Engineer: An exposed leucine on a target helix lies between two helices of our 79-residue minibinder. The target is a transcriptional repressor from Erysipelothrix sp.

Target sequence: MSYRTKQRDTLLDAIISYDEVPFTADQLLLDLMNSKEKVSKATLYRNLDKFEQEGLLRKYFIQPQEGAMYQYIGNHQNCEEHYHSVCYHCGRLFHVKCSIVDDLQSHFMDDHNFKIDLHRTLLYGICDGCQTVGA

Starting binder: GEVDPEEVEEFAEEIIRLKEEYGMNPEAIFRAAAEKYGAERLIELLRKLLRKRRSPEYIRRIARMILRAFIEYYFEQNQ

Modelled complex:
């Protein structure tokens, strides 16, 4: 039995247990604290990167210094083909569906020969709640 | 014992209060929470809170801040 298969399966099982709830590497480290399969922090980050590259995870940041957030999207319906916006103040994630989004994709392809990756693209800003509180 | 849903809600209220008291001081908030709940119960409360689908995101951010302090204290110092 290969190390890669067993370690990968242990990590993926822990990830799937979050369903659609976003998580961090720290949360996975906590989950694996008593696991038979010991995983270093470096190994965990490498596998998270591989899972994201495979399309099993969405990766994003609320704040650069807080580390990455991950969301499992593999076995559940990925029903959202649109941009995501993140409030960098409170971390709220929004789904953006509008004709301007489609226009932006077309503009970049037509004028810059650049295909925007919807799943990896995030629009960072400040939500209405945070605009009114943070004077 | 086991942590029930009402205990998780009370914990959420407490970490908001600690954040208001200590501000952006993760170590101070973690230390106060660990003193109140003990390390093992704090871990379970954090785990349950962070797995809830319907928790407000600002509460989850405070909980993640506390978890990071816990990880730095208990796991990274032992490497």
């Amino acid at each position: 039995m290969s190390y890669r298969t067993k370690q990968r399966d242990t990590l993926l099982d822990a990830i799937i247990s979050y369903d659609e709830v976003p998580f961090t590497a720290d949360q996975l480290l906590l989950d694996l604290m008593n696991s038979k399969e010991k995983v270093s922090k470096a190994t965990l980050y490498r596998n998270l990167d591989k899972f994201e590259q495979e399309g099993l995870l969405r990766k994003y940041f609320i704040q650069p210094q807080e580390g990455a957030m991950y969301q499992y999207i593999g076995n559940h319906q990925n029903c959202e083909e649109h941009y995501h916006s993140v409030c960098y103040h409170c971390g709220r994630l929004f789904h953006v569906k509008c004709s301007i989004v489609d226009d932006l994709q077309s503009h970049f392809m037509d004028d810059h020969n650049f295909k925007i990756d919807l799943h990896r693209t995030l629009l960072y800003g400040i939500c209405d709640g945070c605009q009114t509180v943070g004077a | 014992g086991e942590v029930d849903p009402e205990e998780v809600e009370e914990f959420a209220e407490e970490i908001i209060r600690l954040k208001e008291e200590y501000g952006m001081n993760p170590e101070a908030i973690f230390r106060a929470a660990a003193e109140k709940y003990g390390a093992e119960r704090l871990i379970e409360l954090l785990r349950k809170l962070l797995r809830k689908r319907r928790s407000p995101e600002y509460i989850r951010r405070i909980a993640r801040m506390i978890l990071r302090a816990f990880i730095e204290y208990y796991f990274e110092q032992n490497q």

Analyst: Every structure and outcome here is a model's prediction, with no experiment behind it. That leucine is the target's Leu30, and the binder meets it with helices 3 and 4. Each round mutates the parent, meaning the best binder so far.

Engineer: Does the R61Q, L67R, F75H variant hold on to the target more tightly?

Analyst: Seemingly not; its predicted grip loosens greatly. On helix 4, Arg61 pairs with target Glu66, Leu67 rests against target Asp26, Gln27 and Leu30, and Phe75 against target Met33. The variant cannot be placed reliably. Putting polar groups on that greasy patch may contribute.

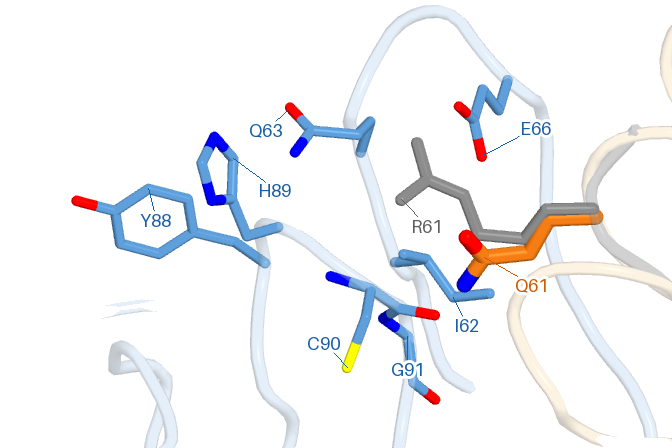
R61Q overlaid on the parent's pose near target Glu66 and His89, with the old side chain gray, the new one orange and target residues blue. In every panel, a dashed line is a polar contact in that particular model; a bond that most other predictions lack is treated as absent in the text.

Engineer: Does the R53Q, R68D, E76R variant weaken or strengthen the association?

Analyst: It weakens it sharply in the prediction. The parent's loop residue Arg53 and helix 4 residues Arg68 and Glu76 form salt bridges with target Asp19, Asp26 and Lys41, respectively. No dependable pose emerges, plausibly because two attractions become repulsions.

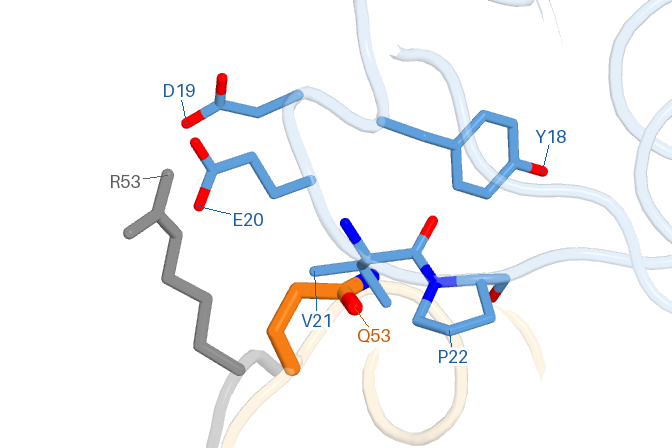
R53Q overlaid on the parent's pose near target Asp19 and Glu20.

Engineer: Will R68Y and F70V let the binder engage more strongly?

Analyst: No, far less strongly, as modelled. Tyrosine cannot replace Arg68's salt bridge to target Asp26, and valine shortens a side chain that only grazes target Leu30. The new arrangement is uncertain, and either mutation could be responsible.

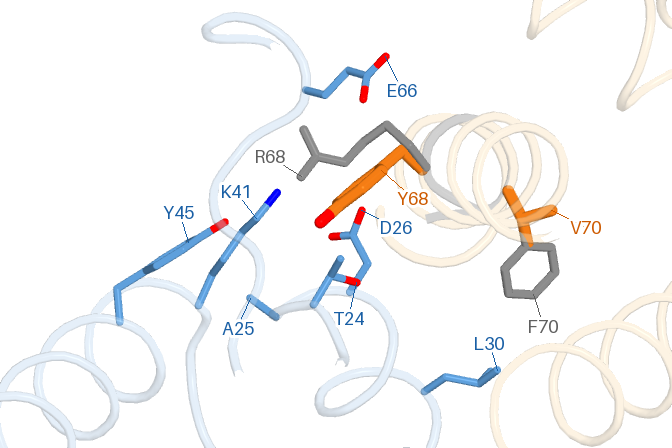
R68Y and F70V overlaid on the parent's pose near target Asp26 and Leu30.

Engineer: Explain briefly how R51N, E57S and R68K change binding.

Analyst: They erode predicted binding severely, leaving no trustworthy pose. Arg51, on helix 3, hydrogen-bonds to the target's Ser17, leans on its Tyr18 and pairs with its Asp31, probably too much for a short, neutral asparagine to replace. But Glu57's contact with target Cys90 and Arg68's bridge are also at stake.

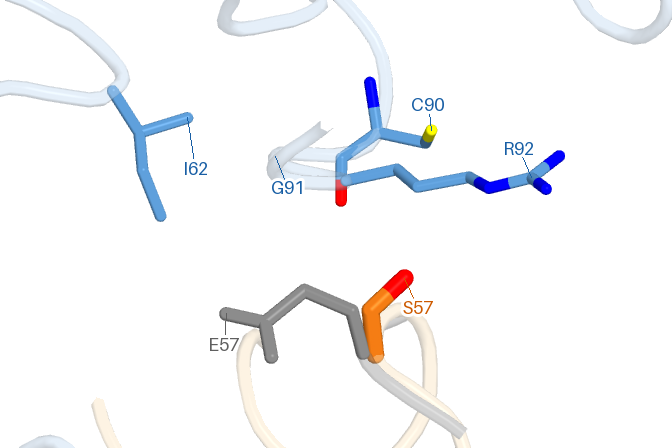
E57S overlaid on the parent's pose near target Cys90 and Arg92.

Engineer: Does the R51N, R53M variant hold on more tightly?

Analyst: Seemingly not; its computed grip loosens. Asn51 loses the arginine's network and just brushes target Gln27. Met53 trades the bridge to target Asp19 for contact with target Val21, while the binder's Phe75 leaves target Met33.

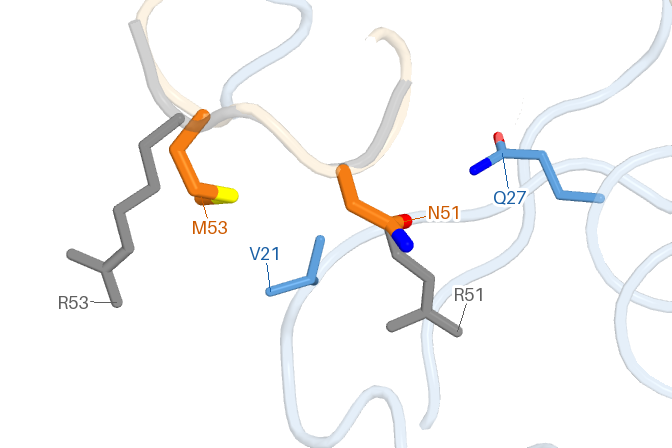
R51N and R53M near target Val21 and Gln27, with the parent overlaid on the new pose.

Engineer: Do E57R and R61V weaken or strengthen the association?

Analyst: They strengthen it in the model, making this the parent. On helix 4, Arg57 takes over Arg61's bridge to target Glu66, which Val61 hardly reaches. The pose shifts, and the binder's Arg60 now hydrogen-bonds to the backbone of target His89 and meets target Cys90. The new seating may explain the gain.

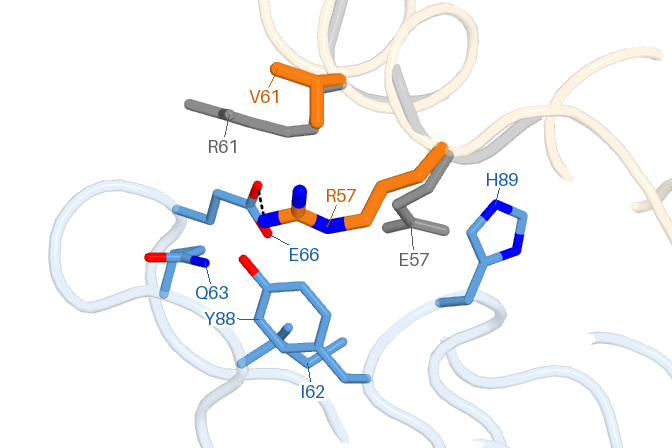
E57R and R61V near target Glu66 and His89, with the previous binder overlaid on the new pose.

Engineer: Will R47E and Y74L let it engage more strongly?

Analyst: No, predicted engagement is much weaker. Arg47, on helix 3, covers target Leu30 and pairs with target Asp31, whereas glutamate sets acid beside acid. Leu74 keeps the tyrosine's contact with target Met33, so the charge reversal is the likelier cause, although the binder's Phe70 also loses that methionine.

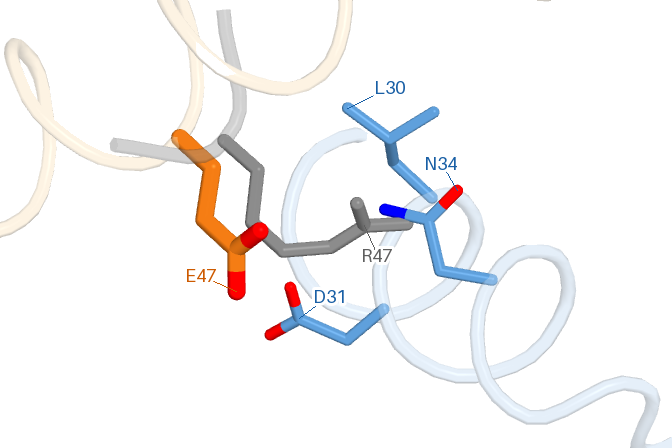
R47E near target Leu30 and Asp31.

Engineer: How do R64Q, Y74H and F75E change binding?

Analyst: They leave predicted binding about as is, so the parent stays. Along helix 4, Gln64 gives up target Met69 but adds a hydrogen bond to target Thr24. His74 still meets target Met33, and Glu75 exchanges packing against target Leu29 and Lys41 for a bridge to that lysine. These trades may cancel.

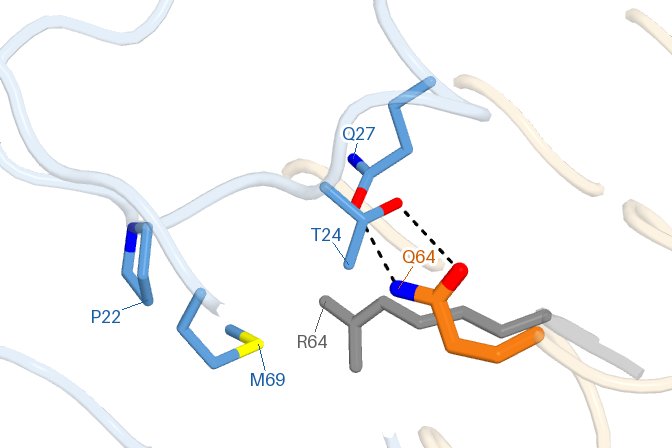
R64Q near target Thr24, Gln27 and Met69.

Engineer: Does the I43G, R47K, R57V variant hold on more tightly?

Analyst: Seemingly yes, by prediction, and it becomes the parent. Val57 nestles against target Gln63 and His89, while the binder's Arg60 inherits the bridge to target Glu66. That may outweigh losses on helix 3, where Gly43 nearly lets go of target Leu30, and Lys47 keeps that leucine but lacks the bridge to target Asp31.

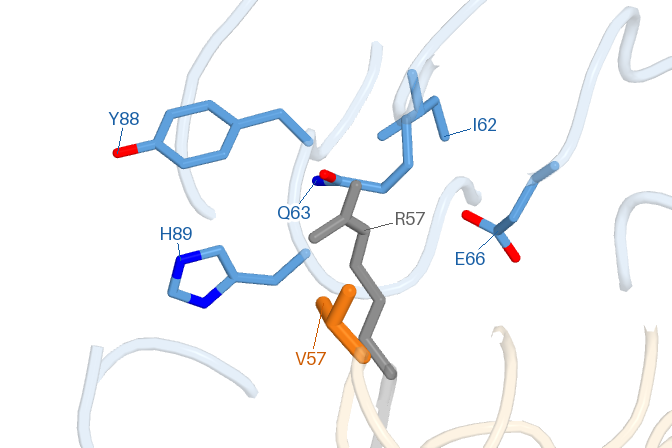
R57V near target Gln63, Glu66 and His89.

Engineer: Do E20D and R54H weaken or strengthen the association?

Analyst: Neither, as computed. Binder position 20, on helix 1, has no lasting target contact either way. In the loop, His54 keeps touching target Gly129 and removes a positive charge near target Arg92, with no evident benefit.

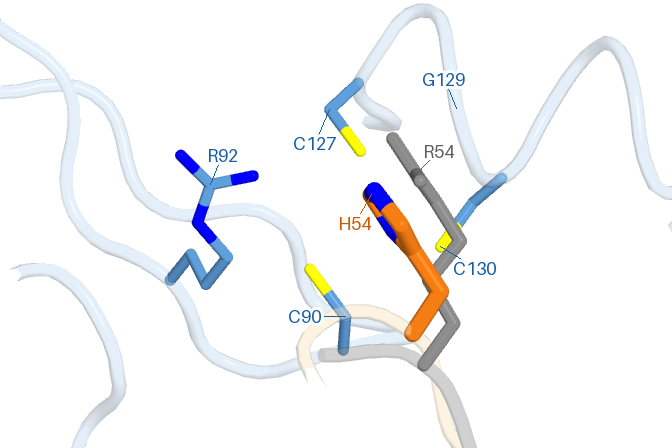
R54H near target Arg92 and Gly129.

Engineer: Will R54H, R64Q and I66V let it engage more strongly?

Analyst: No, about as strongly in the prediction. His54 adds contacts with target Cys90 and Cys130. Gln64 gains a hydrogen bond to target Thr24 but forfeits a bridge to target Glu66, and binder position 66 stays off the interface. None is carried forward from this round.

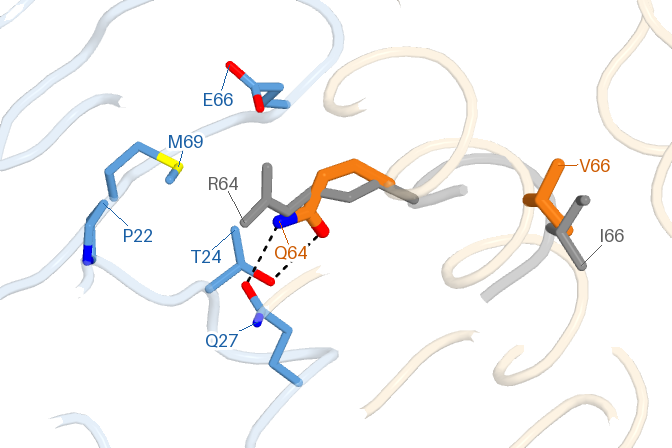
R64Q and I66V, with target Thr24, Gln27 and Glu66.

Engineer: Explain how R31E, S55L and R64Q change binding.

Analyst: They boost predicted binding, giving a new parent. Gln64 hydrogen-bonds to target Thr24 and Gln27, but it does so in two neutral rounds as well. Glu31, on helix 2, makes no stable target contact, and the loop's Leu55 only skims target His89 and Cys90. The contacts leave this gain unexplained.

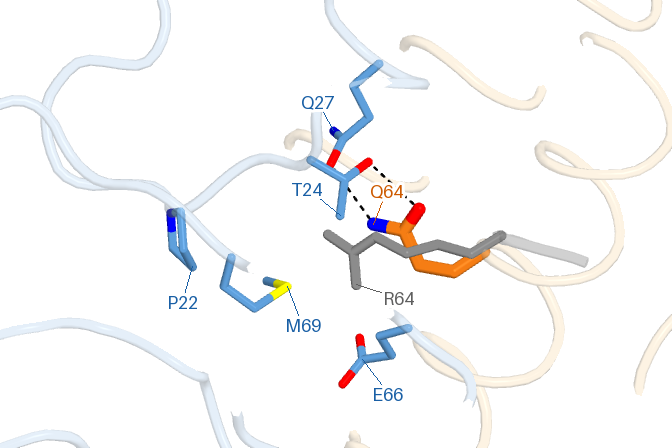
R64Q near target Thr24, Gln27 and Glu66.

Engineer: Does the L67M, I71L, E76G variant hold on more tightly?

Analyst: Seemingly not; its modelled grip loosens. Met67 keeps the leucine's partners, but Leu71 loses target Leu29, as does the binder's Phe75. Gly76 drops the bridge to target Lys41 and may also fray helix 4, since glycine supports helices poorly.

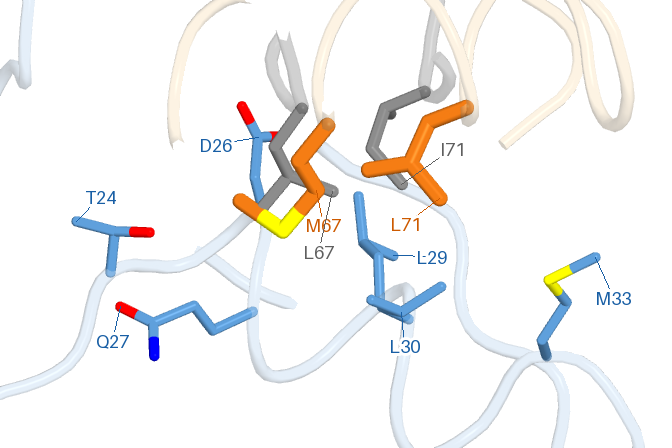
L67M and I71L near target Asp26, Leu29 and Leu30.

Engineer: Do N25D, I62L and E72D weaken or strengthen the association?

Analyst: They are predicted to do neither. None of the original residues touches the target consistently. Asp72, on helix 4, gains a bridge to target Lys41, but exposed charge pairs often add little because water competes for them.

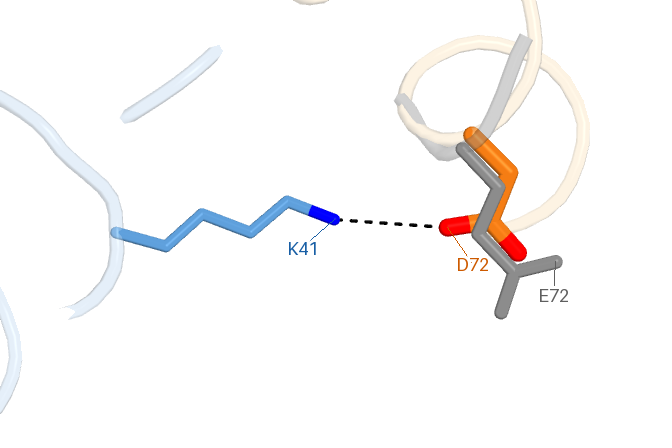
E72D near target Lys41.

Engineer: Will R51L and I71F let it engage more strongly?

Analyst: No, less strongly, the model suggests. Leu51 retains target Tyr18 but cannot make the polar bonds to target Ser17 and Asp31. The larger Phe71 reaches target Met33, yet the binder's Phe70 and Phe75 lose target Leu30 and Leu29, respectively, perhaps through crowding.

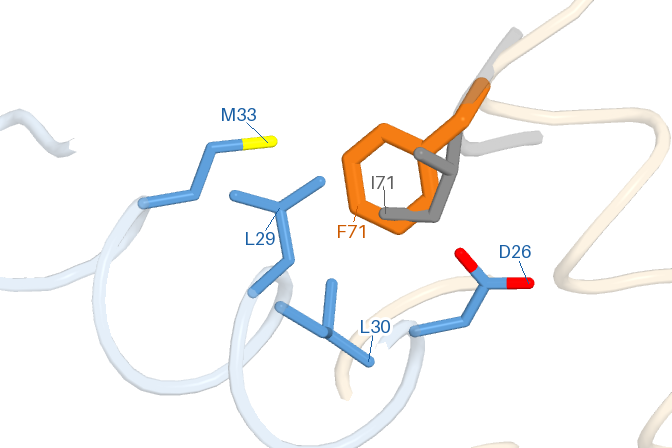
I71F near target Leu29, Leu30 and Met33.

Engineer: How do G43L and R51W change binding?

Analyst: They erode computed binding. Leu43 restores packing against target Leu30, and Trp51 spreads widely, hydrogen-bonding to target Tyr18 and Asp31. However, the arginine's salt bridge is gone, and the binder's Phe70 loses target Leu30 and Met33. Added bulk apparently does not compensate.

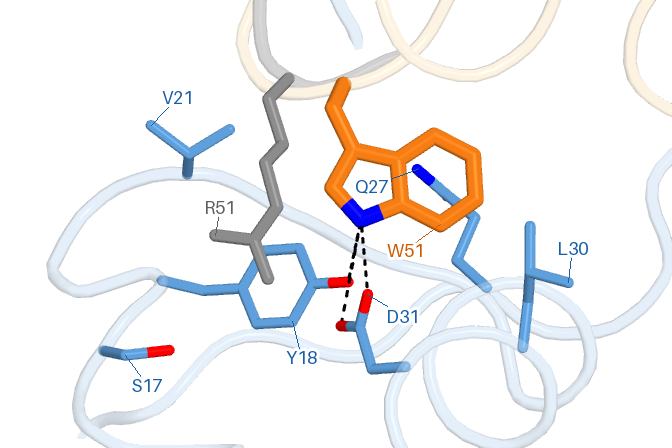
R51W near target Tyr18, Gln27 and Asp31.

Engineer: Does the R51Q, R53Y, R60Q variant hold on more tightly?

Analyst: Seemingly not; the expected grip is far looser. The three arginines' bridges to target Asp31, Glu20 and Glu66 disappear. Gln51 finds no steady partner, Tyr53 leans on target Arg92, and Gln60 bonds to the backbone of target Cys90 instead of His89. Losing so much charge pairing probably matters.

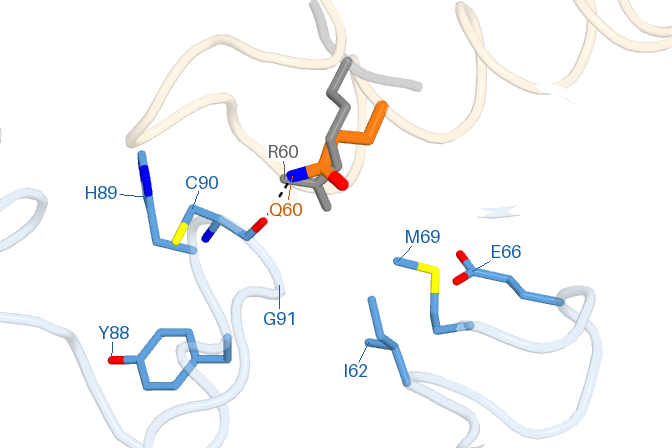
R60Q near target Glu66, His89 and Cys90.

Engineer: Do L46I and Q64Y weaken or strengthen the association?

Analyst: They weaken the predicted association. Ile46, on helix 3, makes fuller contact with target Leu30. Tyr64 keeps the hydrogen bond to target Gln27 but loses the one to target Thr24, suggesting that a slim amide suits this polar spot better than a ring.

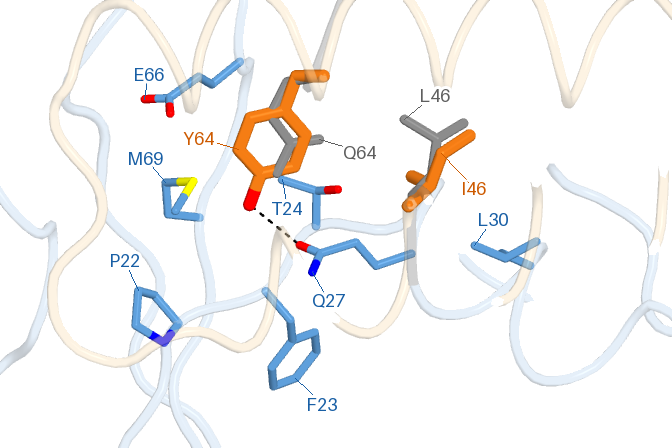
Q64Y and L46I near target Thr24, Gln27 and Leu30.

Engineer: Will I15L, R54H and Y58E let it engage more strongly?

Analyst: No, about as strongly, as modelled. Binder positions 15 and 58 make no lasting target contact before or after. His54 again keeps target Gly129 and removes the like charge near target Arg92, without apparent reward.

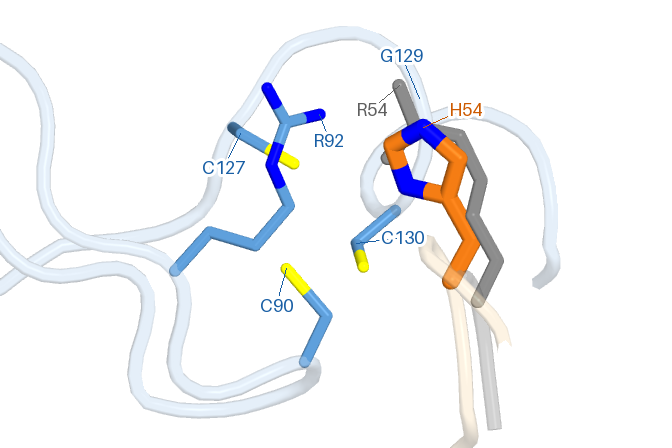
R54H near target Arg92, Gly129 and Cys130.

Engineer: Which design comes out best overall?

Analyst: The current parent, which is predicted to bind far better than the start. It carries R31E, I43G, R47K, S55L, E57V, R61V and R64Q.

Final binder: GEVDPEEVEEFAEEIIRLKEEYGMNPEAIFEAAAEKYGAERLGELLKKLLRKRRLPVYIRVIAQMILRAFIEYYFEQNQ

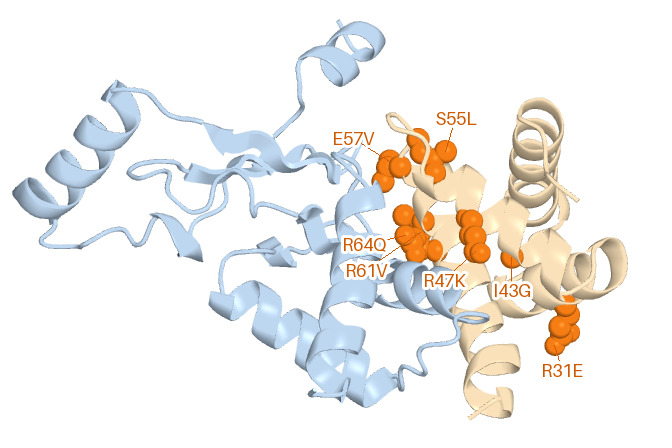
The final complex, with the target pale blue, the binder pale orange and side chains that differ from the start as orange spheres.

Engineer: What does this target want from a binder?

Analyst: The predictions favor a hydrophobic face on helix 4, with Leu67, Phe70, Ile71, Tyr74 and Phe75 covering the target's Leu29, Leu30 and Met33. Positions 74 and 75 tolerate polar replacements in one combination. Earlier on that helix, compact valines at 57 and 61 fit beside target Gln63, and Gln64 supplies hydrogen bonds to target Thr24 and Gln27.

Around that face, they favor complementary charges: binder Arg51 with target Asp31, Arg53 with target Glu20, Arg60 with target Glu66, Arg68 with target Asp26, and Glu76 with target Lys41. Every variant replacing Arg51 or Arg68 fares worse, though always with other mutations present, so individual roles remain inferences. The predictions argue against acids facing target Asp26 or Asp31, a charge at binder position 67, and bulky aromatic replacements at binder positions 51, 64 and 71.